The target was a bacterial heavy-metal-associated domain-containing protein.

Target sequence: MSKVFLQVEGMSCGSCVKHVTKALNEVPGVDDVAVDLDAGRATVEGSADASALTEALKDAGYPATVDDSVRPA

Starting antibody Fv, with heavy (HC) and light (LC) chains each numbered sequentially: VH: EVQLQQSGAELVKPGASVKISCKASGYTFTSYFMNWVKQSRGKSLEWIGYIAIESDSTNYNQRFKGKATLTVDKSSSTAYIQLNSLTSEDSAVYYCARGHVTYPRPMDYWGQGTSVTVSS VL: DIVMTQTTSSLSASLGDRVTISCRASQDIDKHLNWYQQKPDGTVKLLLYYTSNLHSGVPSRFSGSGSGTDYSLTISNLEPEDIATYYCQQVDWPPYTFGGGTKLEIK

The two are predicted to dock like this:
């Protein structure tokens, strides 16, 4: 029931979007994933903890941090 | 000119630890990953892992978790691999290799390699 | 883990020959494959990235192709400096595994 904004290192192409989306969707509690390739950002909706999301991306080869500078509109 | 200069050969006893350095020059150190690769005599290359230098994020091949620890010193542009609890199976040449952050993550410049010999 | 297989471990050819080195992945790697050359002295250099892109300074006699699980490196007009072992590496999904290598000798 919340949005988590993630800054994702290393995204450069469409296959990166697929890998990031797959890794995040495998985390329990994820309802929706949107990836902005140009911004290097992923937005995750659901109940998953931010630490579980960043760990899943790290394991998939995409270092990521929670982006506290972005607020939901 | 991109250069990766590794520390010298190590001859160590079983059970010891060793720390290999890889000093980078000729580029912005924090803009790349640093990979480490093992090659046992007569065998293929094995990817150990990388450290994403800007974020300090590491990704290890599971075969090396607990064996290898990857660190960096940003102020000296130096990456390190520490190998613990050495056995004869750890005898190998260890390479550092600069990796691009973006896929397909080529390892475009390699250090000269550091030989580690674990004598029984 | 994605297993990379180079079925030919050693290959002998004459100067001026054209050789092809094969590399197969245990699953589709979507062209995320890089090729490296290791000289006999241990020096390692990147040759090709993303299957077919030449790294800076690599002679055009090197070329790569493939998709899905099947990839190849082609060296045309072999020169003495091409004596080396050639490794493929997948970079689709960690761990980023290497093939077993193909040692090229000039007879």
């Amino acid at each position: 029931m919340s949005k988590v904004f993630l800054q994702v290192e290393g995204m450069s192409c469409g296959s990166c979007v697929k890998h990031v989306t797959k890794a995040l969707n495998e985390v329990p509690g994820v309802d929706d994933v949107a990836v902005d390739l140009d911004a290097g950002r992923a937005t995750v909706e659901g109940s998953a903890d931010a630490s579980a999301l960043t760990e899943a991306l790290k394991d998939a080869g995409y270092p990521a941090t929670v982006d506290d500078s972005v607020r939901p509109a | 000119e991109v250069q990766l200069q590794q520390s010298g050969a190590e001859l160590v006893k079983p059970g010891a630890s060793v720390k290999i350095s890889c000093k980078a020059s000729g580029y912005t150190f924090t803009s790349y990953f640093m990979n480490w690769v093992k090659q046992s005599r007569g065998k293929s290359l094995e990817w150990i892992g990388y450290i994403a230098i800007e974020s300090d994020s590491t990704n290890y091949n599971q075969r090396f978790k607990g064996k290898a620890t990857l660190t960096v010193d940003k102020s000296s542009s130096t990456a390190y691999i520490q190998l613990n609890s050495l056995t004869s199976e750890d005898s190998a040449v260890y390479y550092c290799a600069r990796g691009h952050v973006t896929y397909p993550r080529p390892m475009d410049y390699w250090g000269q390699g550091t030989s580690v010999t674990v004598s029984s | 883990d994605i297993v990379m297989t180079q079925t030919t471990s050693s290959l002998s050819a004459s100067l001026g020959d054209r050789v092809t080195i094969s590399c197969r992945a245990s699953q589709d790697i979507d062209k995320h494959l890089n090729w490296y050359q290791q000289k006999p002295d241990g020096t390692v250099k990147l040759l090709l990235y993303y299957t077919s892109n030449l790294h800076s300074g690599v002679p055009s006699r090197f070329s790569g192709s493939g998709s899905g699980t099947d990839y190849s490196l082609t060296i045309s007009n072999l020169e003495p400096e091409d004596i080396a072992t050639y490794y493929c590496q997948q970079v689709d999904w960690p761990p980023y595994t290497f093939g077993g290598g193909t040692k090229l000798e000039i007879k």

All structures and binding effects described here were predicted by computation, and none was measured experimentally.

The first trial combined HC V101A/LC H32N. HC Val101, in CDR-H3, rested against target Glu9, and LC His32, in CDR-L1, hydrogen-bonded to target Ser15. The variant was predicted to bind worse than the starting design, which remained the parent sequence. It could not be placed reliably on the target, and either shortened side chain might have been responsible.

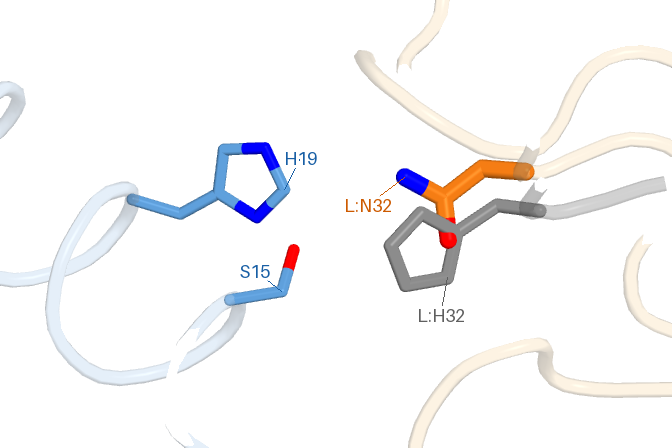
LC H32N near target Ser15 and His19, with the old side chain in gray, the new one in orange and target residues in blue. Throughout, dashed lines are the polar contacts of just the one model drawn; the text counts only contacts that most of the models share.

Trial 2 introduced HC V101T/LC W93Y, changing the valine beside target Glu9 and a CDR-L3 tryptophan that lay against target His19, Lys22 and Ala60. The calculation favored the pair, and both edits were carried forward. HC Thr101 grazed target Glu9 and Gly10, while LC Tyr93 retained the contacts with His19 and Ala60. The backbone of LC Asp92 gained a hydrogen bond to target His19, and HC Ser55 lost one to target Glu9. A smaller ring or a more polar neighbor for the glutamate may have helped, but this trial did not separate them.

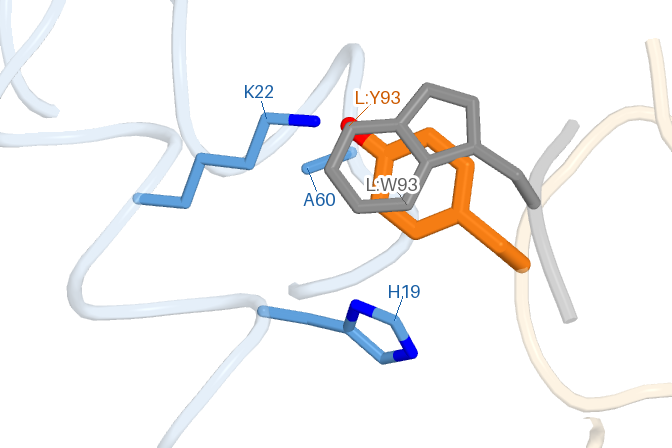
LC W93Y with target His19, Lys22 and Ala60.

In trial 3, LC H32W/Y93T replaced the histidine, now only lightly touching target Cys13 and Ser15, and the tyrosine against target His19 and Ala60. Predicted affinity was far lower, and no dependable binding geometry emerged. Crowding by the tryptophan and loss of the tyrosine ring were both plausible causes.

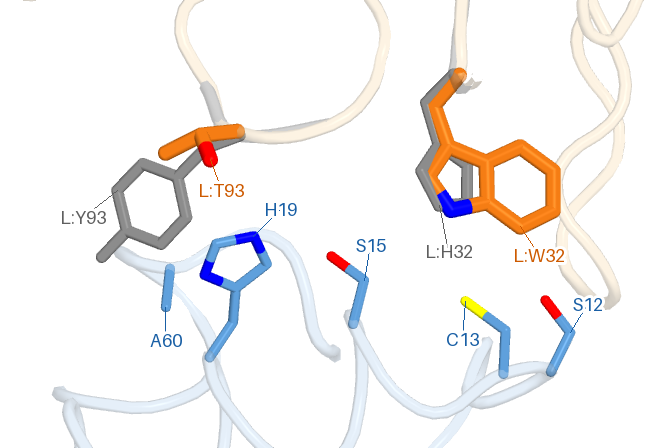
LC H32W/Y93T overlaid on the parent pose, with target Ser12, Cys13, Ser15, His19 and Ala60.

Trial 4 made the edit HC F33Y in CDR-H1, where the phenylalanine contacted target Glu9 and Pro63. The modelled interface improved, and the edit entered the parent sequence. HC Tyr33 both lay against Glu9 and hydrogen-bonded to it. The added hydroxyl probably gave the carboxylate a polar partner while preserving aromatic packing.

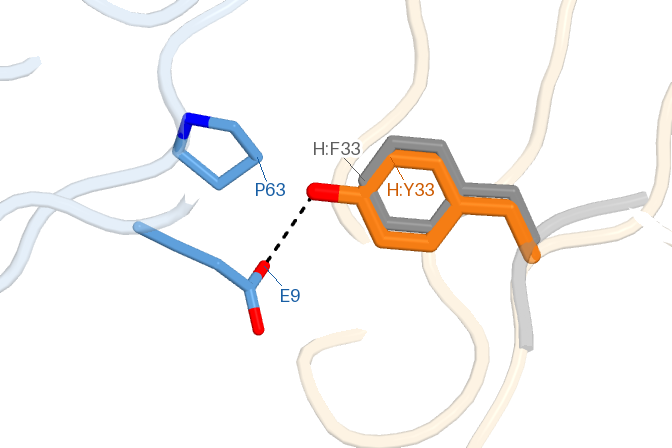
HC F33Y beside target Glu9 and Pro63.

HC Ser57, a CDR-H2 residue lying against target Pro63, received the edit S57F in trial 5. The predicted effect was strongly negative. The variant's position on the target was uncertain, but a phenyl ring may have been too large for the space the serine occupied.

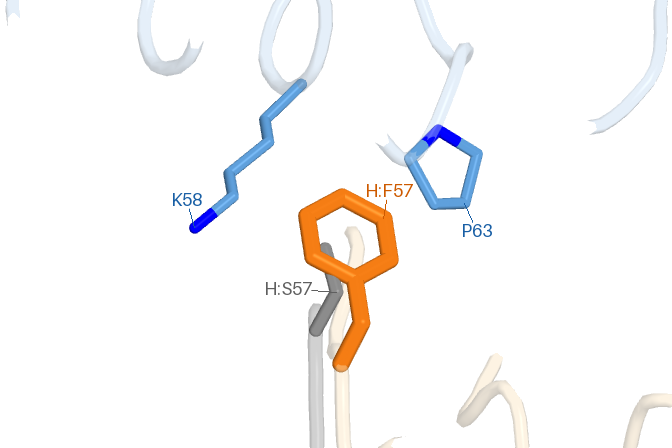
HC S57F with target Lys58 and Pro63.

Trial 6 tested LC P94Y at a CDR-L3 proline that met target Ala60 and Gly61. This variant was predicted to bind far worse and yielded no trustworthy complex. Because proline is compact and restricts the backbone, tyrosine could have both crowded the target and altered the loop's shape.

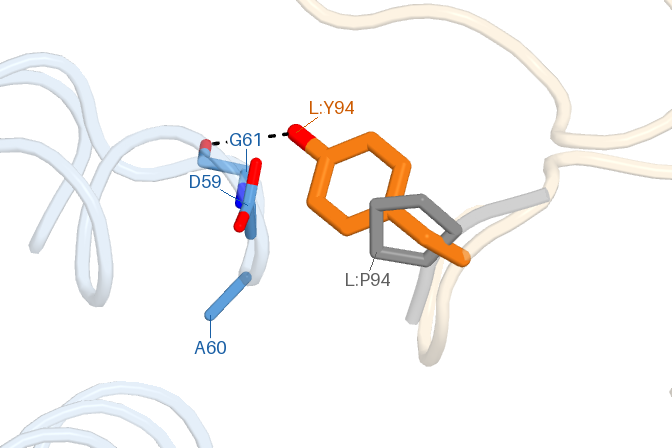
LC P94Y near target Asp59, Ala60 and Gly61.

In trial 7, HC S55L replaced a CDR-H2 serine that only brushed target Pro63. Predicted affinity was higher, and the edit was kept. HC Leu55 packed against target Glu9 and Pro63, although HC Asn59 lost a hydrogen bond to the backbone of target Asp59. The longer nonpolar side chain likely filled space beside the proline ring and the aliphatic part of the glutamate.

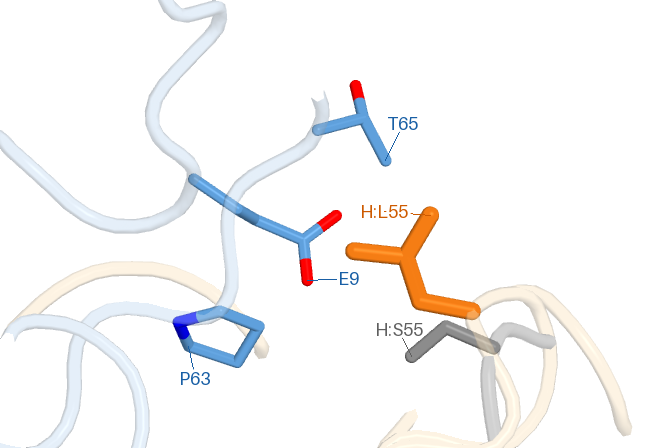
HC S55L with target Glu9, Pro63 and Thr65.

Trial 8 examined HC Y103G in CDR-H3. The tyrosine nestled against target Gly10, Cys16 and Tyr62, its backbone hydrogen-bonded to target Ser12 and the Gly10 backbone, and its hydroxyl bonded to the backbone of target Gly61. The modelled interface deteriorated sharply. Glycine kept only faint contact with Gly10 and Ser12, while HC Asn59 lost its bond to target Lys58 and HC Thr101 its packing against target Glu9. The ring thus appeared to anchor the binder, though glycine's flexibility may have added to the loss.

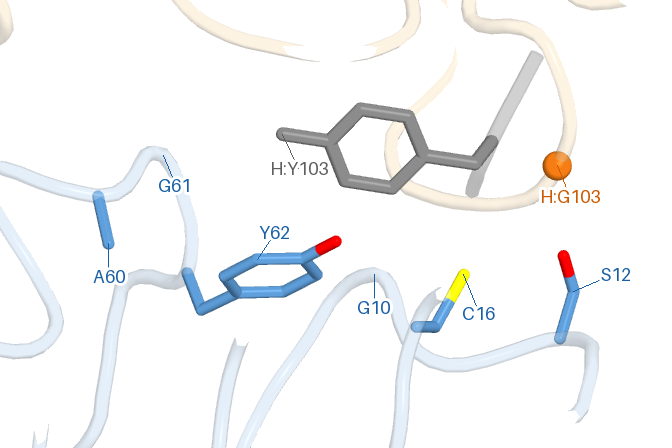
HC Y103G among target Gly10, Ser12, Cys16, Ala60, Gly61 and Tyr62.

The edit in trial 9 was HC N59E, at a CDR-H2 asparagine hydrogen-bonded to the backbone of target Lys58. It was heavily disfavored by the calculation, and the new contacts could not be established. Glutamate cannot donate a hydrogen bond to a backbone carbonyl as asparagine can, and its charge may also have been unwelcome near target Asp59.

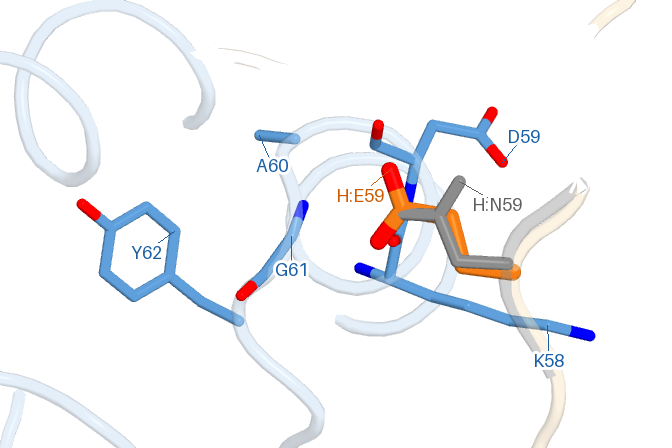
HC N59E overlaid on the parent pose, with target Lys58 through Tyr62.

Trial 10 paired HC A52T/N59Y. The alanine, also in CDR-H2, made marginal contact with target Glu9 and Pro63, and the asparagine bonded to the target Lys58 backbone. Predicted affinity was much lower than for the parent sequence. Without a reliable structure, added bulk at HC position 52 could not be distinguished from loss of the amide as the cause.

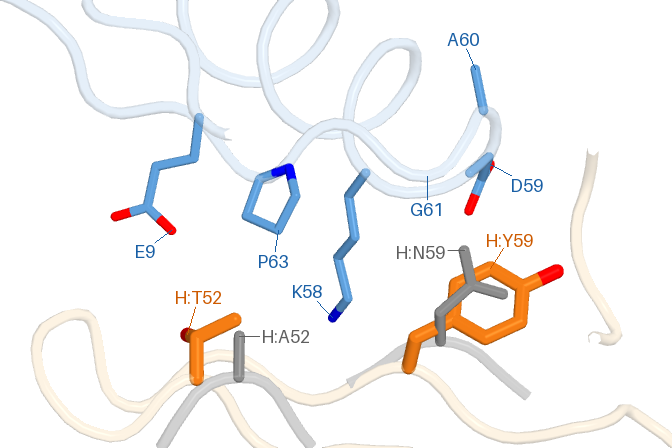
HC A52T/N59Y with target Glu9, Lys58 through Gly61, and Pro63.

In trial 11, HC Y50I replaced a CDR-H2 tyrosine that hydrogen-bonded to the backbone of target Gly61. The predicted effect was negative. HC Ile50 made no persistent target contact, and HC Tyr33 and Thr101 lost their packing against target Glu9. New contacts formed from HC Tyr33, Leu55 and Asn59 to target Pro63, Thr65 and Asp59, respectively, but evidently did not compensate. Isoleucine presumably lacked both the reach and the hydroxyl this site needed.

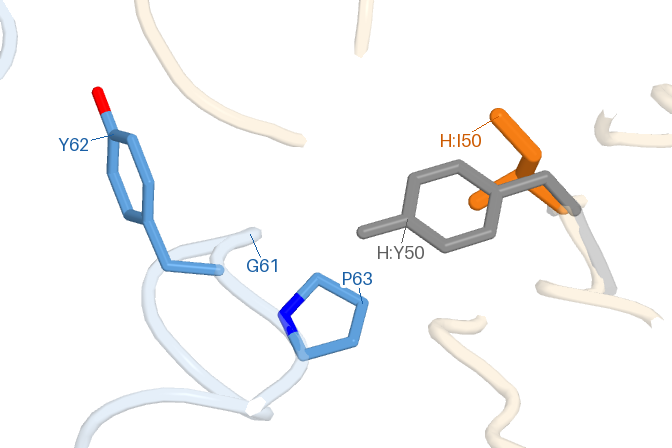
HC Y50I beside target Gly61, Tyr62 and Pro63.

Trial 12 combined HC T101Q/LC H32N. In the parent sequence, the threonine rested against target Glu9 and the histidine skimmed target Cys13 and Ser15. Predicted affinity was essentially unchanged, and neither edit was adopted. HC Gln101 still contacted Glu9, LC Asn32 grazed Ser15, and HC Asn59 regained its bond to the target Asp59 backbone. Unless opposing effects cancelled, both edits were tolerated, which pointed tentatively to the alanine as the liability in trial 1.

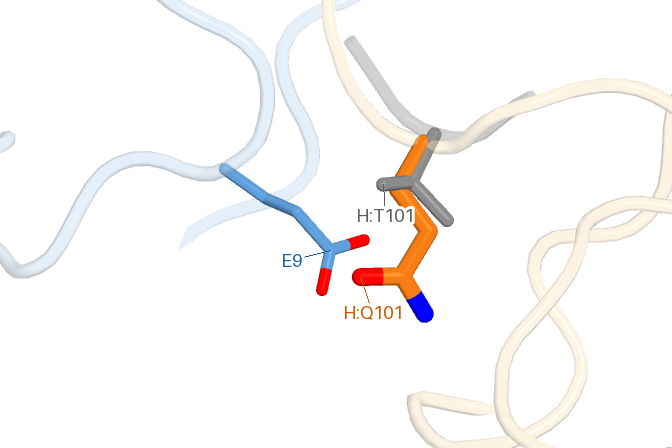
HC T101Q next to target Glu9.

HC Y103G/LC Y93W followed in trial 13. The HC tyrosine engaged target Gly10, Ser12, Cys16, Gly61 and Tyr62, and the LC tyrosine met target His19 and Ala60. The calculation strongly disfavored the combination and gave no credible placement. Removal of the HC ring had been damaging alone and could have sufficed here, leaving the tryptophan's share unclear.

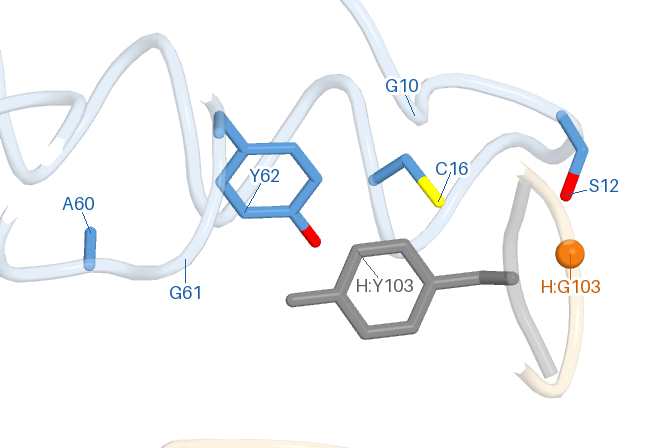
HC Y103G with target Gly10, Ser12, Cys16 and Ala60 through Tyr62.

Trial 14 applied HC Y33R/LC Y93S to the tyrosine bonded to target Glu9 and the tyrosine against target His19 and Ala60. The variant was predicted to bind much worse, and its contacts were unresolved. Arginine could in principle have paired with Glu9, but any such benefit was apparently outweighed by the loss of one or both rings.

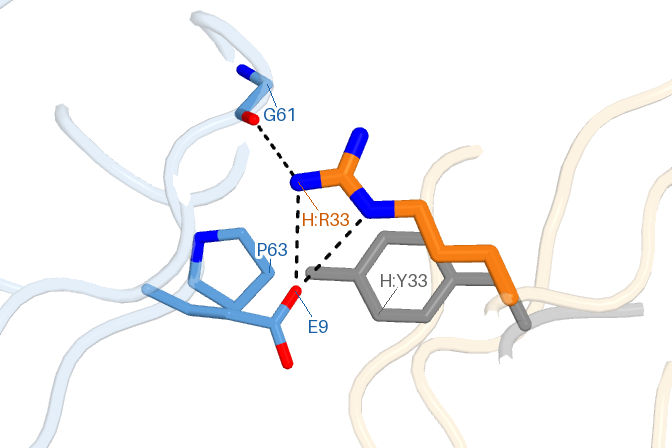
HC Y33R near target Glu9, Gly61 and Pro63.

Trial 15 tested LC Y93W alone, restoring the starting residue at the position facing target His19 and Ala60. The modelled interface deteriorated markedly. Tryptophan reached the same target residues, but HC Ser57 lost its packing against target Pro63, HC Asn59 its bond to target Lys58, and LC Pro94 its contact with target Gly61. The larger ring may have shifted how the binder sat, suggesting that tyrosine had contributed to the gain in trial 2.

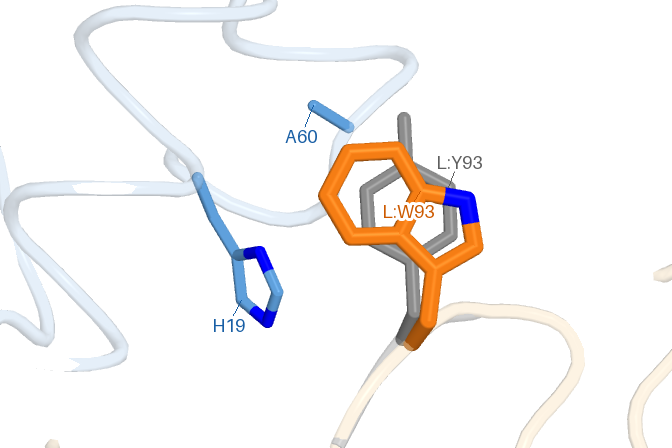
LC Y93W with target His19 and Ala60.

In trial 16, HC Y50A/LC Y93W changed the tyrosine bonded to the target Gly61 backbone along with the one against target His19 and Ala60. The predicted effect was large and negative. No reliable complex was obtained, but the result was consistent with the earlier losses from single edits at each position.

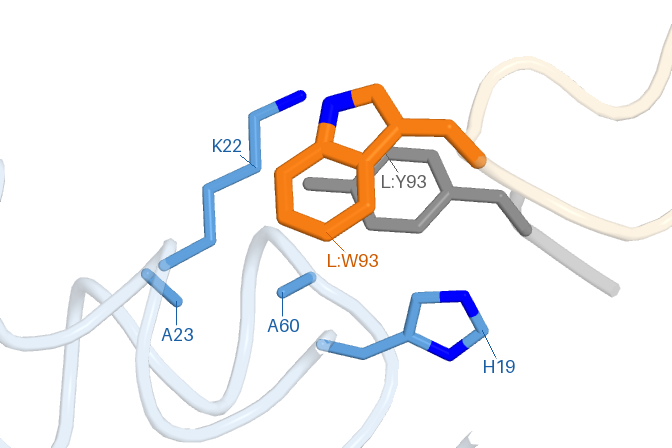
LC Y93W beside target His19, Lys22, Ala23 and Ala60.

Trial 17 isolated HC N59Y, again replacing the amide bonded to the target Lys58 backbone. Predicted affinity was lower. HC Tyr59 instead lay against target Asp59, while packing was lost between HC Ser57 and target Pro63 and between LC Asp92 and target His19. Together with the glutamate variant, this suggested that a short, neutral hydrogen-bond donor suited the site.

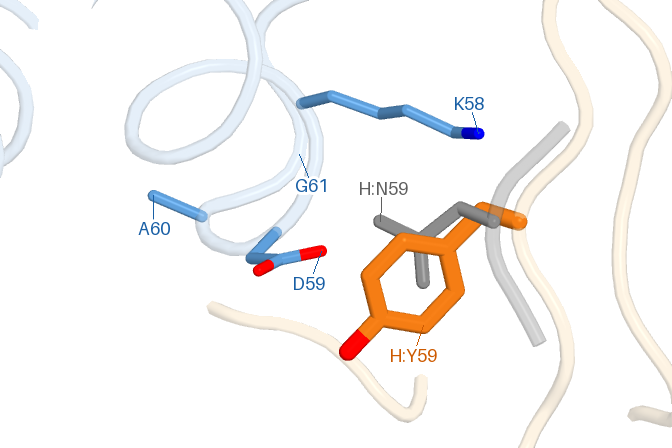
HC N59Y with target Lys58, Asp59, Ala60 and Gly61.

Trial 18 introduced HC A52M at the alanine that lightly contacted target Glu9 and Pro63. The edit was strongly disfavored by the calculation, and the binding geometry was uncertain. Limited room was a likely explanation, and would also account for HC A52T/N59Y faring worse than N59Y alone.

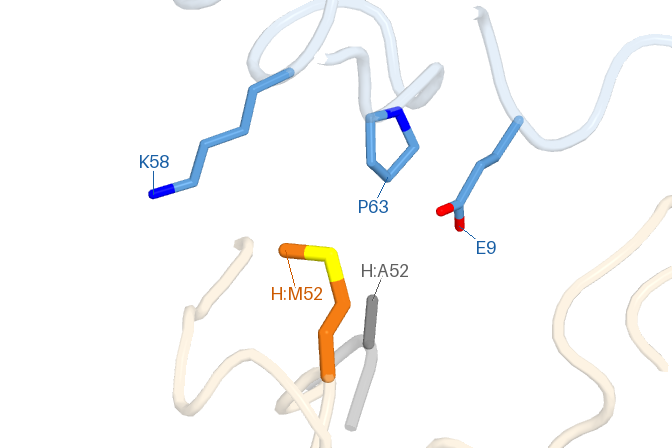
HC A52M near target Glu9, Lys58 and Pro63.

The best design overall was the parent sequence established in trial 7, carrying HC F33Y/S55L/V101T and LC W93Y. It was predicted to bind far better than the starting design, and its interface was modelled with moderate confidence.

Final sequence: VH: EVQLQQSGAELVKPGASVKISCKASGYTFTSYYMNWVKQSRGKSLEWIGYIAIELDSTNYNQRFKGKATLTVDKSSSTAYIQLNSLTSEDSAVYYCARGHTTYPRPMDYWGQGTSVTVSS VL: DIVMTQTTSSLSASLGDRVTISCRASQDIDKHLNWYQQKPDGTVKLLLYYTSNLHSGVPSRFSGSGSGTDYSLTISNLEPEDIATYYCQQVDYPPYTFGGGTKLEIK

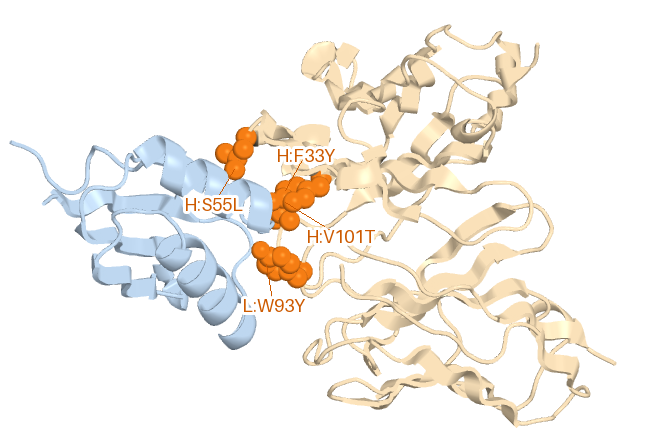
The final complex, with the target in pale blue, the binder in pale orange and side chains that differ from the start as orange spheres.

Overall, the predictions favored tyrosines that supplied hydrogen bonds and packing to the target loops around Glu9 to Ser12 and Gly61 to Pro63. HC Tyr103 bridged these loops, HC Tyr50 reached the Gly61 backbone, and HC Tyr33 offered Glu9 a hydroxyl. Beside target Pro63, leucine was preferred to serine at HC position 55, whereas HC positions 52 and 57 favored small side chains. The target Lys58 backbone was best served by asparagine at HC position 59. Against target His19 and Ala60, tyrosine was preferred to tryptophan at LC position 93, with a compact proline next to it at 94. HC position 101 appeared to accept polar threonine or glutamine beside target Glu9, although it was never edited alone. HC Thr102 and Arg105 and LC Asp30 and Asp92 also contacted the target, but their preferences were untested.

The predictions argued against bulk at HC positions 52 and 57 or LC positions 93 and 94, an acidic or aromatic residue at HC position 59, and removal of the tyrosine at HC position 50 or 103. They favored modest edits that added a hydroxyl or nonpolar contact where there was room, while preserving the hydrogen bonds to the target backbone at Gly10, Lys58 and Gly61.